The target is a nuclear transport factor 2 family protein from Flavobacterium. Its site spans helix, strand and loop residues, mixing hydrophobic and charged side chains.

Target sequence: MRKLFLVGLIFTCQMITAQQAEVQKVIEDFFVAFHAKDTIKMKDFCDDKMILKIIEENKNQVFTESFSDLLRSIGTTPEDIKFQENILSYDIKIDGKLASVWAPYEFYVNGKLSHKGVDVFQLFYDEKQWKIISLIYNIR

Starting 63-residue minibinder: MPKVSFHRFREFIVLYSPEPLTKEEAKEAVKEYLEENGDEDEDDFKLYYKKGDDQHAYFFELK

Predicted complex (target, then binder):
Amino acid sequence: MRKLFLVGLIFTCQMITAQQAEVQKVIEDFFVAFHAKDTIKMKDFCDDKMILKIIEENKNQVFTESFSDLLRSIGTTPEDIKFQENILSYDIKIDGKLASVWAPYEFYVNGKLSHKGVDVFQLFYDEKQWKIISLIYNIR
Amino acid sequence: MPKVSFHRFREFIVLYSPEPLTKEEAKEAVKEYLEENGDEDEDDFKLYYKKGDDQHAYFFELK
Repeated sequence: MRKLFLVGLIFTCQMITAQQAEVQKVIEDFFVAFHAKDTIKMKDFCDDKMILKIIEENKNQVFTESFSDLLRSIGTTPEDIKFQENILSYDIKIDGKLASVWAPYEFYVNGKLSHKGVDVFQLFYDEKQWKIISLIYNIR
Repeated sequence: MPKVSFHRFREFIVLYSPEPLTKEEAKEAVKEYLEENGDEDEDDFKLYYKKGDDQHAYFFELK
């Protein structure tokens, strides 16, 4: 009984960490595409109608953008703008087909720190892969 | 007057216009947008421009 319970617990923990690594990989690959301004690859990781909201700490409102407008902005970014987003850590929670990710970040423009915040991702498992269905972030 | 649109992306405000704008026109348009959206203290921004075939993109980096 005690040995069977311990084996079952270890197996469950291994499955949870494998799912978390899979979710983290999707977000890492999304940022690789983002840094390359590869909007076609970015679409591969996202739901076409994903929620996109921005919270600025010094404003009393929430800004909403569409994913298509985000892609347009990234695809039309002037060549003399190079952006890099560094994710400091991933806190990932998974329940079935739902994943939630809390990811503190630092954002750089042309090698200079511009701002910090937290990216909050929600993902959905669509029987083949995890897809990003929501990104809400604040800017500090 | 061409119809312009505004979008938010990180610290950038992106203005799209079907016709080219002067720097002064683009700056005035984004200042009006910022005032309407509670950002009236944003006088110091860096402007980047990208000419497209059918549209013009003006990236305003807020500080």

All structures and binding effects here come from computation, not experiment. Each mutant alters the binder and is compared with the current lead, initially the starting design.

## Mutant 1

Ser5 grazes target Arg72, while Arg10 forms salt bridges with target Glu85 and Asp119 amid aromatic rings. What does Ser5→Asp + Arg10→Thr do to affinity?

Prediction: It raises it, making this the current lead. Asp5 pairs with target Arg72, while Thr10 touches only target Phe107. The new salt bridge may outweigh the losses, but neither substitution is tested alone.

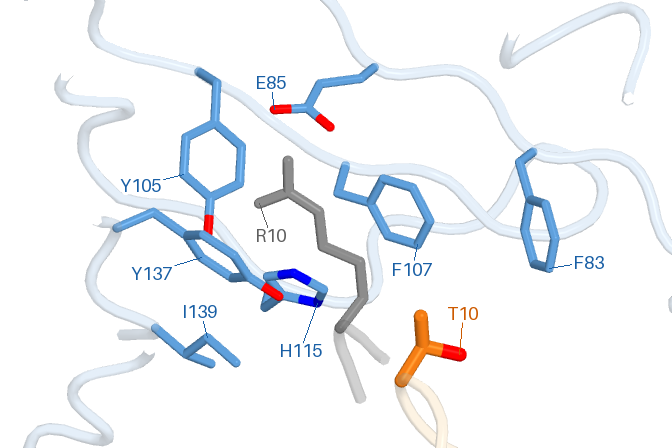
Arg10→Thr, old side chain gray and new orange, with target Glu85, Phe107 and Tyr137 in blue. Each close-up shows one of several predicted models, with close polar atoms joined by dashes; only those that persist from model to model count as bonds in the text.

## Mutant 2

Thr10 touches target Phe107, and Gln55 hydrogen-bonds to target Arg72. How does affinity change with Thr10→Lys + Gln55→Glu?

Prediction: It holds about steady, and the lead stays. Lys10 pairs with target Glu85 and Glu55 with target Arg72, so added salt bridges need not bring a gain.

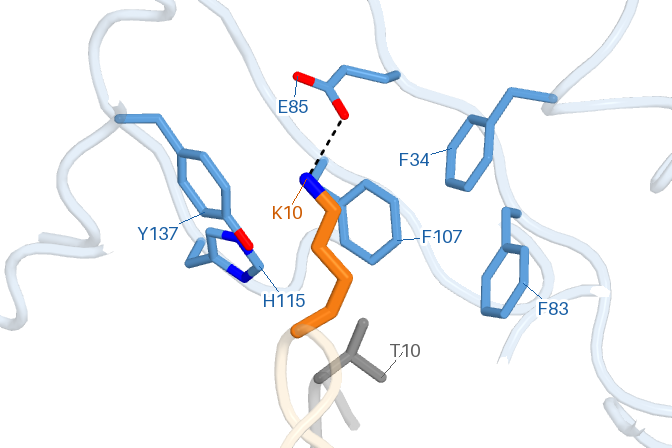
Thr10→Lys with target Glu85, Phe107 and His115.

## Mutant 3

Tyr16 rests against target Arg72 and Thr76, hydrogen-bonding to the latter; Tyr49 grazes target Pro78. Is Tyr16→Phe + Tyr49→Thr a gain or a loss for binding?

Prediction: A large loss. No reliable complex emerges, so contacts cannot show which substitution is responsible.

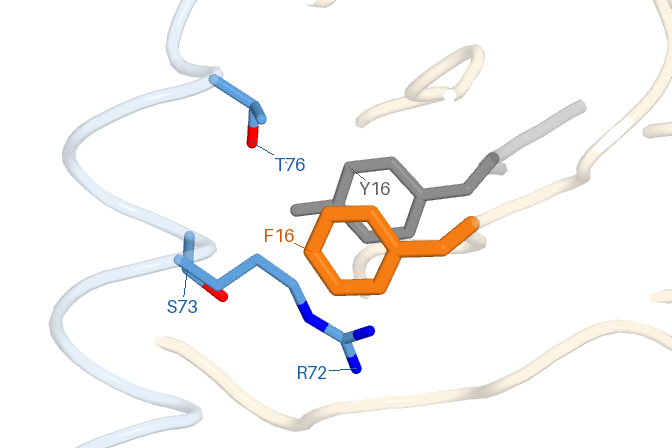
Tyr16→Phe with target Arg72, Ser73 and Thr76.

## Mutant 4

His7 touches target Asp69 and hydrogen-bonds to target Ser73; Tyr16 meets target Arg72 and Thr76. Does His7→Lys + Tyr16→Phe lose or gain affinity?

Prediction: It loses a great deal. The binder's placement is uncertain, and although Phe16 recurs here, it is not tested alone.

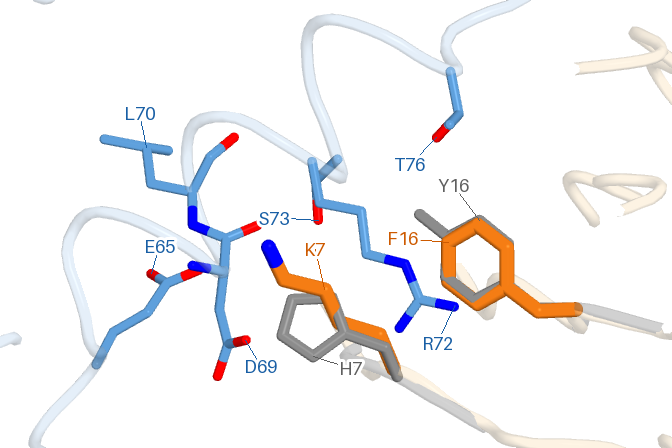
His7→Lys + Tyr16→Phe, overlaid on the lead's pose, with target Asp69, Ser73 and Thr76.

## Mutant 5

Phe9 nestles against target Leu70, Ser73, Ile74 and Phe83, and Phe12 against target Ile81, Phe83 and Val109. Does Phe9→Leu + Phe12→Tyr improve, impair or maintain binding?

Prediction: It likely impairs it severely, with no dependable binding arrangement. This hydrophobic patch may tolerate the smaller side chain or the added hydroxyl poorly.

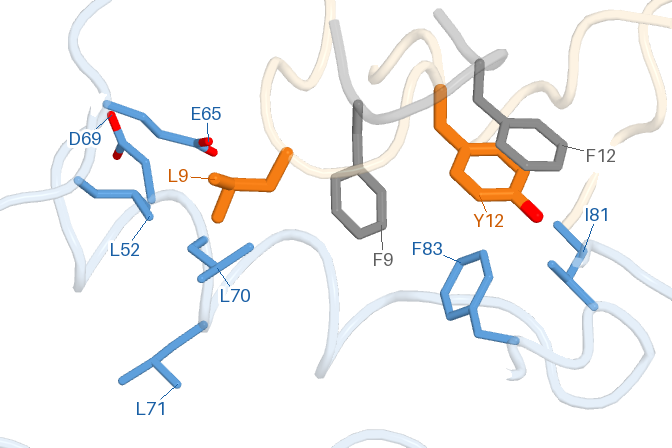
Phe9→Leu + Phe12→Tyr, overlaid on the lead's pose, with target Leu70, Ile81 and Phe83.

## Mutant 6

Lys50 and Phe59 both touch target Thr76 and Pro78, and Lys50 hydrogen-bonds to the backbone of target Gly75. Would Lys50→Asp + Phe59→Met hurt the binder's grip?

Prediction: Yes, greatly. The complex is too uncertain to inspect, but charge reversal or loss of the ring could be responsible.

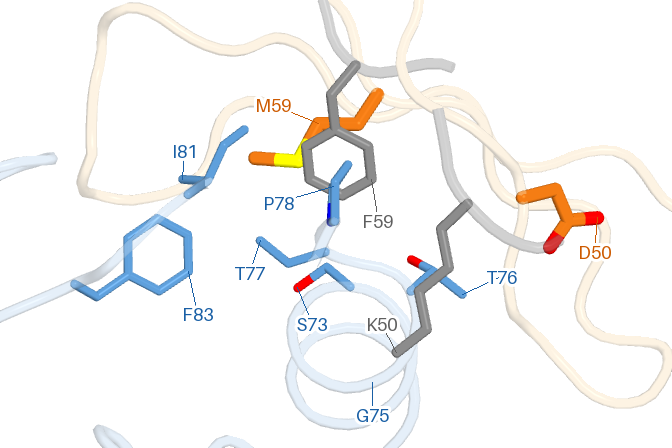
Lys50→Asp + Phe59→Met with target Gly75, Thr76 and Pro78.

## Mutant 7

Tyr48 covers target Pro78, Asp80 and Ile81; Phe59 covers target Thr76 through Pro78 and Ile81. What does Tyr48→Leu + Phe59→Met do to affinity?

Prediction: It reduces it sharply, leaving no trustworthy placement. This target loop may need broad aromatic faces to rest against.

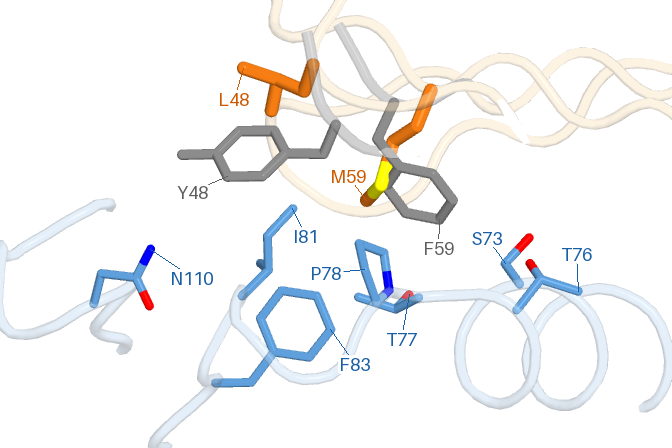
Tyr48→Leu + Phe59→Met with target Thr77, Pro78 and Ile81.

## Mutant 8

Glu11 touches target Val109 and hydrogen-bonds to target Ser114; Lys50 meets target Gly75, Thr76 and Pro78. How does affinity change with Glu11→Arg + Lys50→Leu?

Prediction: It falls steeply. Without a reliable complex, extra bulk at binder position 11 and loss of Lys50's hydrogen bond are only possible causes.

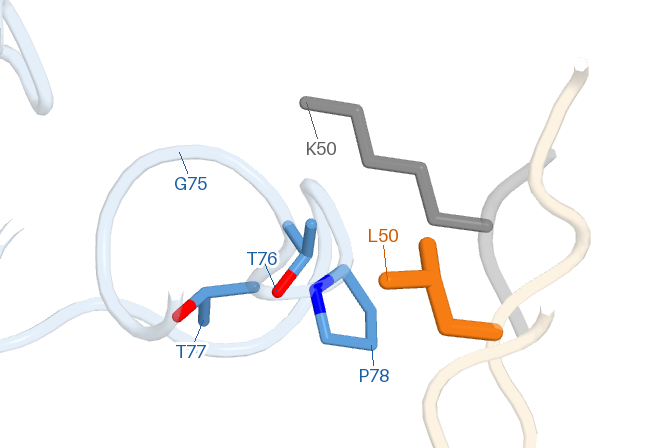
Lys50→Leu with target Gly75, Thr76 and Pro78.

## Mutant 9

Binder Glu61 only brushes target Val109. Is Glu61→Arg a gain or a loss for binding?

Prediction: A loss. Arg61 finds no lasting partner. Tyr16 and Ala57 gain contacts while Tyr48, Lys50 and Phe59 each lose one, suggesting an indirect effect on the binder's seating.

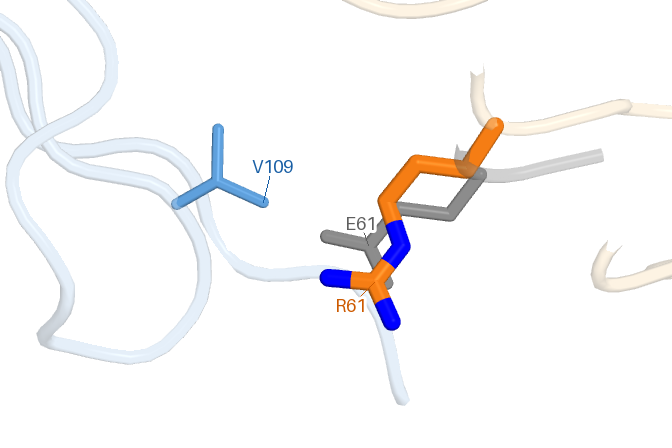
Glu61→Arg with target Val109.

## Mutant 10

Tyr49 and Ala57 lightly touch target Pro78 and Thr76, respectively. Does Tyr49→Trp + Ala57→Thr lose or gain affinity?

Prediction: It loses affinity. Trp49 makes no stable target contact, while Thr57 settles against target Thr76. Tyr16 lets go of that threonine and Asp5 loses its salt bridge, which may explain the decline.

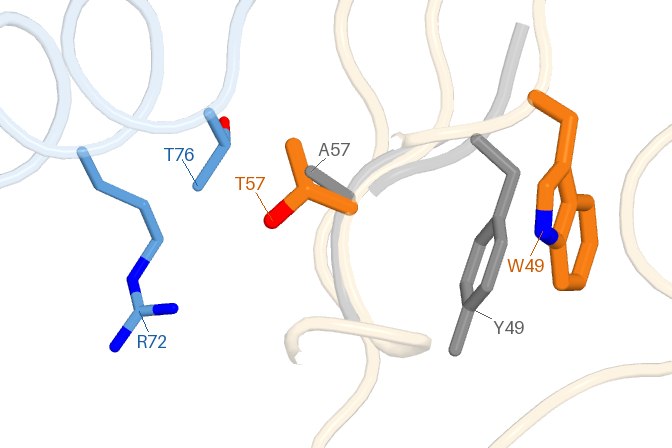
Tyr49→Trp + Ala57→Thr, with the old binder overlaid on the new pose, beside target Arg72 and Thr76.

## Mutant 11

Tyr16 lies against target Arg72 and Thr76, and Gln55 hydrogen-bonds to that arginine. Does Tyr16→Lys + Gln55→Asn improve, impair or maintain binding?

Prediction: It likely impairs it greatly. No convincing complex forms, perhaps because a positive charge replaces a ring beside target Arg72, or because Asn55 has less reach.

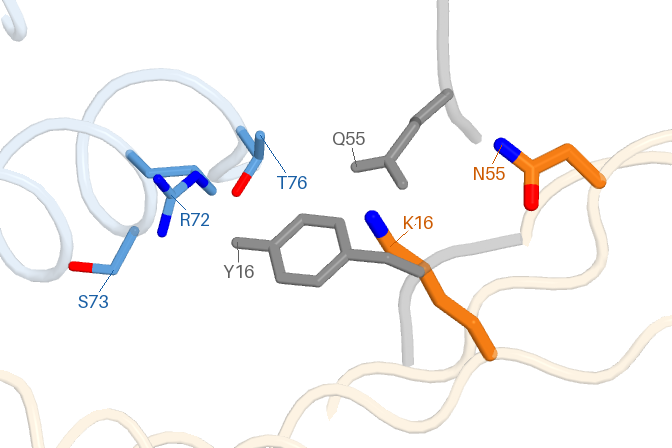
Tyr16→Lys + Gln55→Asn with target Arg72, Ser73 and Thr76.

## Mutant 12

Thr10 touches target Phe107, and Tyr16 contacts target Arg72 and Thr76. Would Thr10→Lys + Tyr16→Phe hurt the binder's grip?

Prediction: No, it improves it, and this becomes the current lead. Lys10 bridges target Glu85 and Asp119 and lies against target Phe107, His115 and Tyr137, plausibly suiting an acidic, aromatic pocket. Phe16 keeps the ring contacts without the hydrogen bond, so its earlier poor showings seem to depend on the accompanying residues.

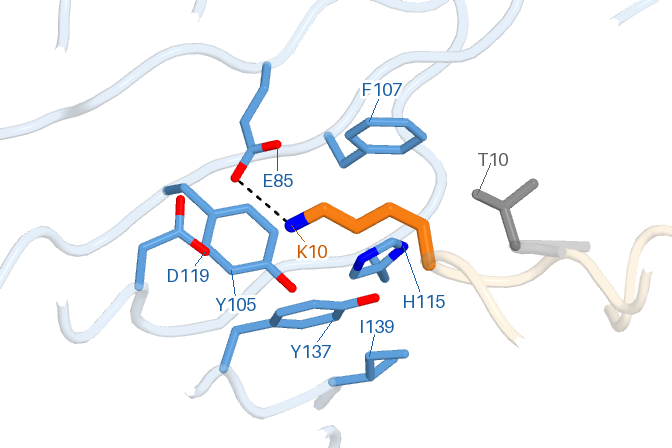
Thr10→Lys with target Glu85, Asp119 and Tyr137.

## Mutant 13

His7 now touches target Glu65 and Asp69, hydrogen-bonding to the former. What does His7→Lys do to affinity?

Prediction: It reduces it. Lys7 forms a salt bridge with target Asp69 but leaves target Glu65. Histidine's shape may matter more here than positive charge.

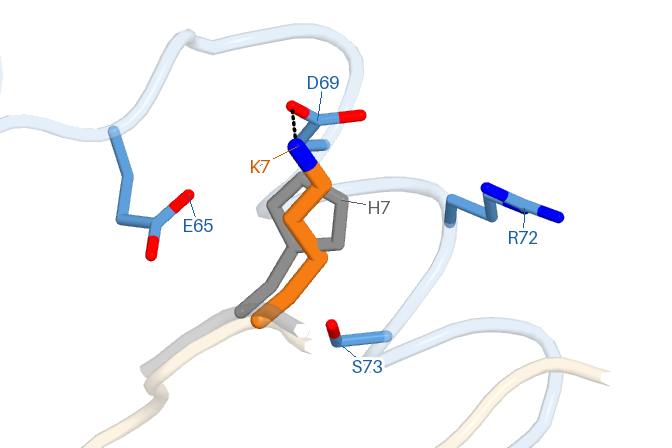
His7→Lys with target Glu65 and Asp69.

## Mutant 14

Glu11 rests on target Phe107 and hydrogen-bonds to target Ser114 and His115. How does affinity change with Glu11→Gly?

Prediction: It rises, giving a new current lead. Gly11 merely skims target His115 and Ile139, so contacts do not explain the gain. Glycine may let the binder's loop turn more easily.

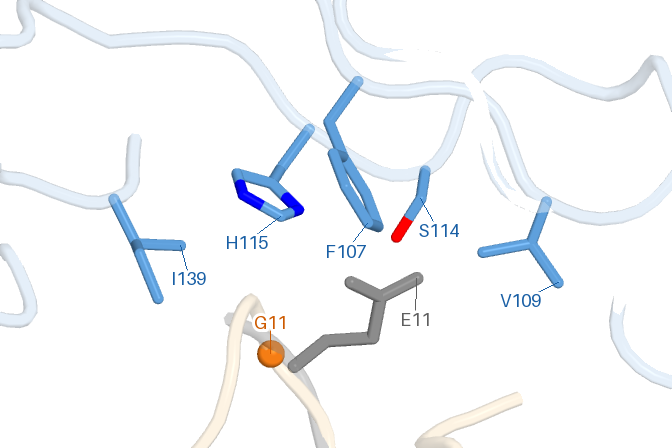
Glu11→Gly with target Phe107, Ser114 and His115.

## Mutant 15

Leu15 has no lasting target contact, and Gln55 hydrogen-bonds to target Arg72. Is Leu15→Met + Gln55→Glu a gain or a loss for binding?

Prediction: A gain, and both substitutions are carried forward. Met15 stays out of the interface, while Glu55 forms a salt bridge with target Arg72. That pairing may help, but it brings no net gain in mutant 2, so credit remains uncertain.

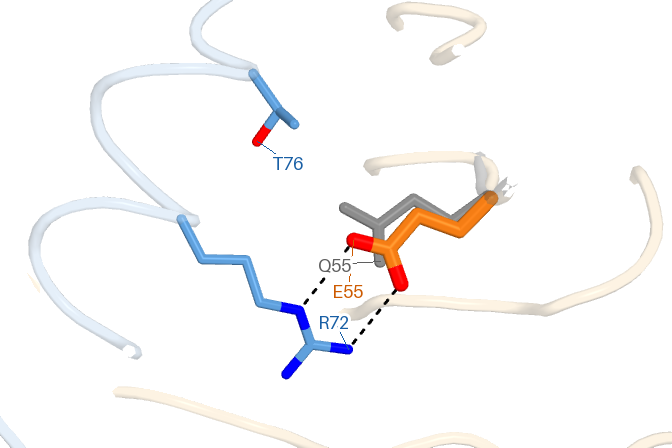
Gln55→Glu with target Arg72 and Thr76.

## Mutant 16

Lys10 pairs with target Glu85 and Asp119, and Glu55 with target Arg72. Does Lys10→Glu + Glu55→Arg lose or gain affinity?

Prediction: It loses affinity. Glu10 sits near target Glu85 and Arg55 near target Arg72, which also loses its bridge to binder Asp5. Trading attraction for repulsion is the likely cause.

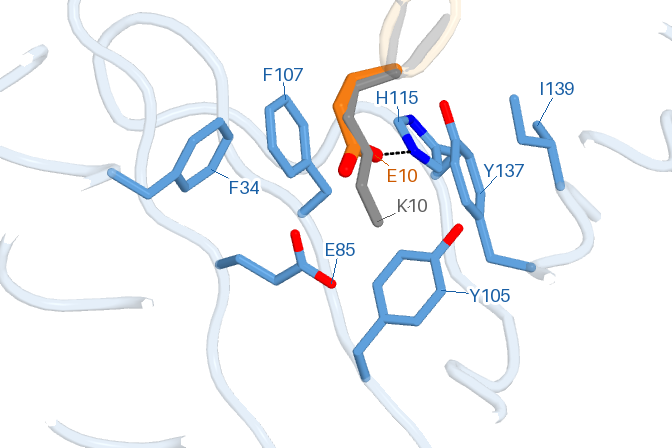
Lys10→Glu with target Glu85, His115 and Tyr137.

## Mutant 17

His7 hydrogen-bonds to target Glu65 and Arg72 and touches target Asp69; Glu61 grazes target Val109. Does His7→Lys + Glu61→Arg improve, impair or maintain binding?

Prediction: It likely impairs it, as each substitution does alone. Lys7 bridges both target acids but approaches positive Arg72, and Arg61 reaches target Val109 and Ser114. Binder Asn37 and Asp39 lose contacts, hinting at a poorer overall fit.

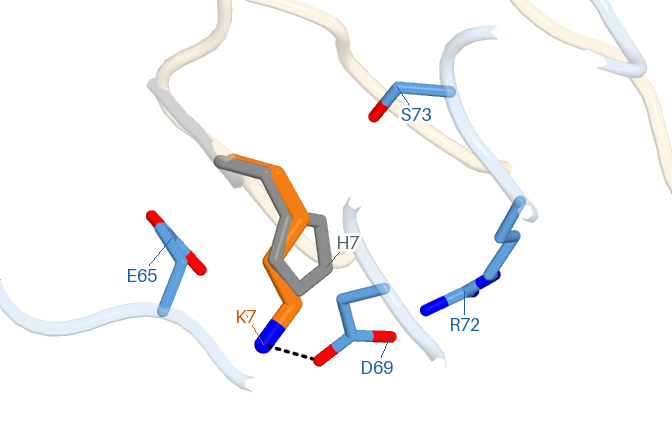
His7→Lys with target Glu65, Asp69 and Arg72.

## Mutant 18

Glu40 has no stable target partner, while Phe59 covers target Ser73, Thr76 through Pro78, and Ile81. Would Glu40→Asp + Phe59→Trp hurt the binder's grip?

Prediction: No, binding should hold about steady, and the lead stays. Asp40 also lacks a partner. Trp59 keeps the packing and adds a hydrogen bond to the backbone of target Thr76, suggesting room for a larger ring.

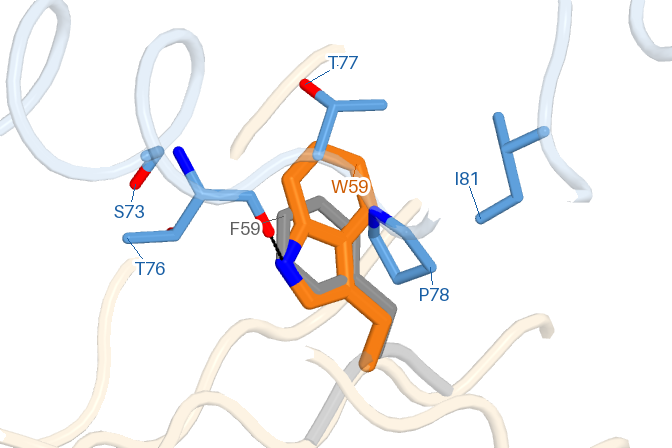
Phe59→Trp with target Thr76, Pro78 and Ile81.

## The final design and what the target wants

Mutant 15 is the best overall, predicted to bind far better than the start. It carries Ser5→Asp + Arg10→Lys + Glu11→Gly + Leu15→Met + Tyr16→Phe + Gln55→Glu.

Final sequence: MPKVDFHRFKGFIVMFSPEPLTKEEAKEAVKEYLEENGDEDEDDFKLYYKKGDDEHAYFFELK

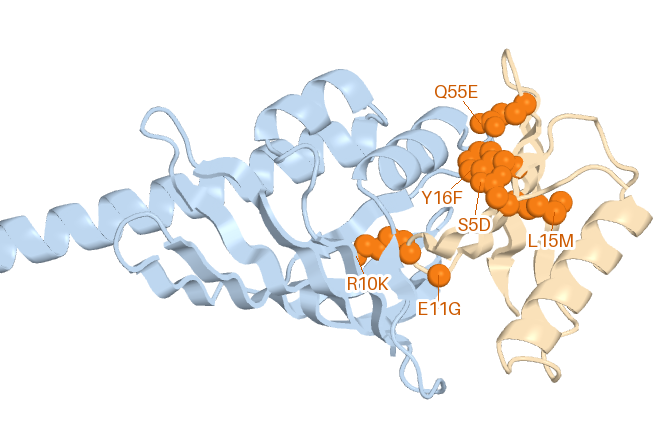
The final complex, target pale blue and binder pale orange, with side chains that differ from the start as orange spheres.

The predictions favor an interface built on aromatic rings: binder Phe9 and Phe12 on the hydrophobic patch, Phe16 against target Arg72 and Thr76, and Tyr48 with Phe59 or Trp59 over target Pro78 and Ile81. Around these they favor complementary charges, with Lys10 facing target Glu85 and Asp119, and Asp5 and Glu55 facing target Arg72. Most of this evidence comes from paired substitutions, so individual contributions are inferred.

Single substitutions favor histidine over lysine at binder position 7, glycine over glutamate at 11, and glutamate over arginine at 61. The predictions disfavor replacing interface rings with nonaromatic chains or bringing like charges together at binder positions 10 and 55, and an extra salt bridge does not guarantee better predicted binding.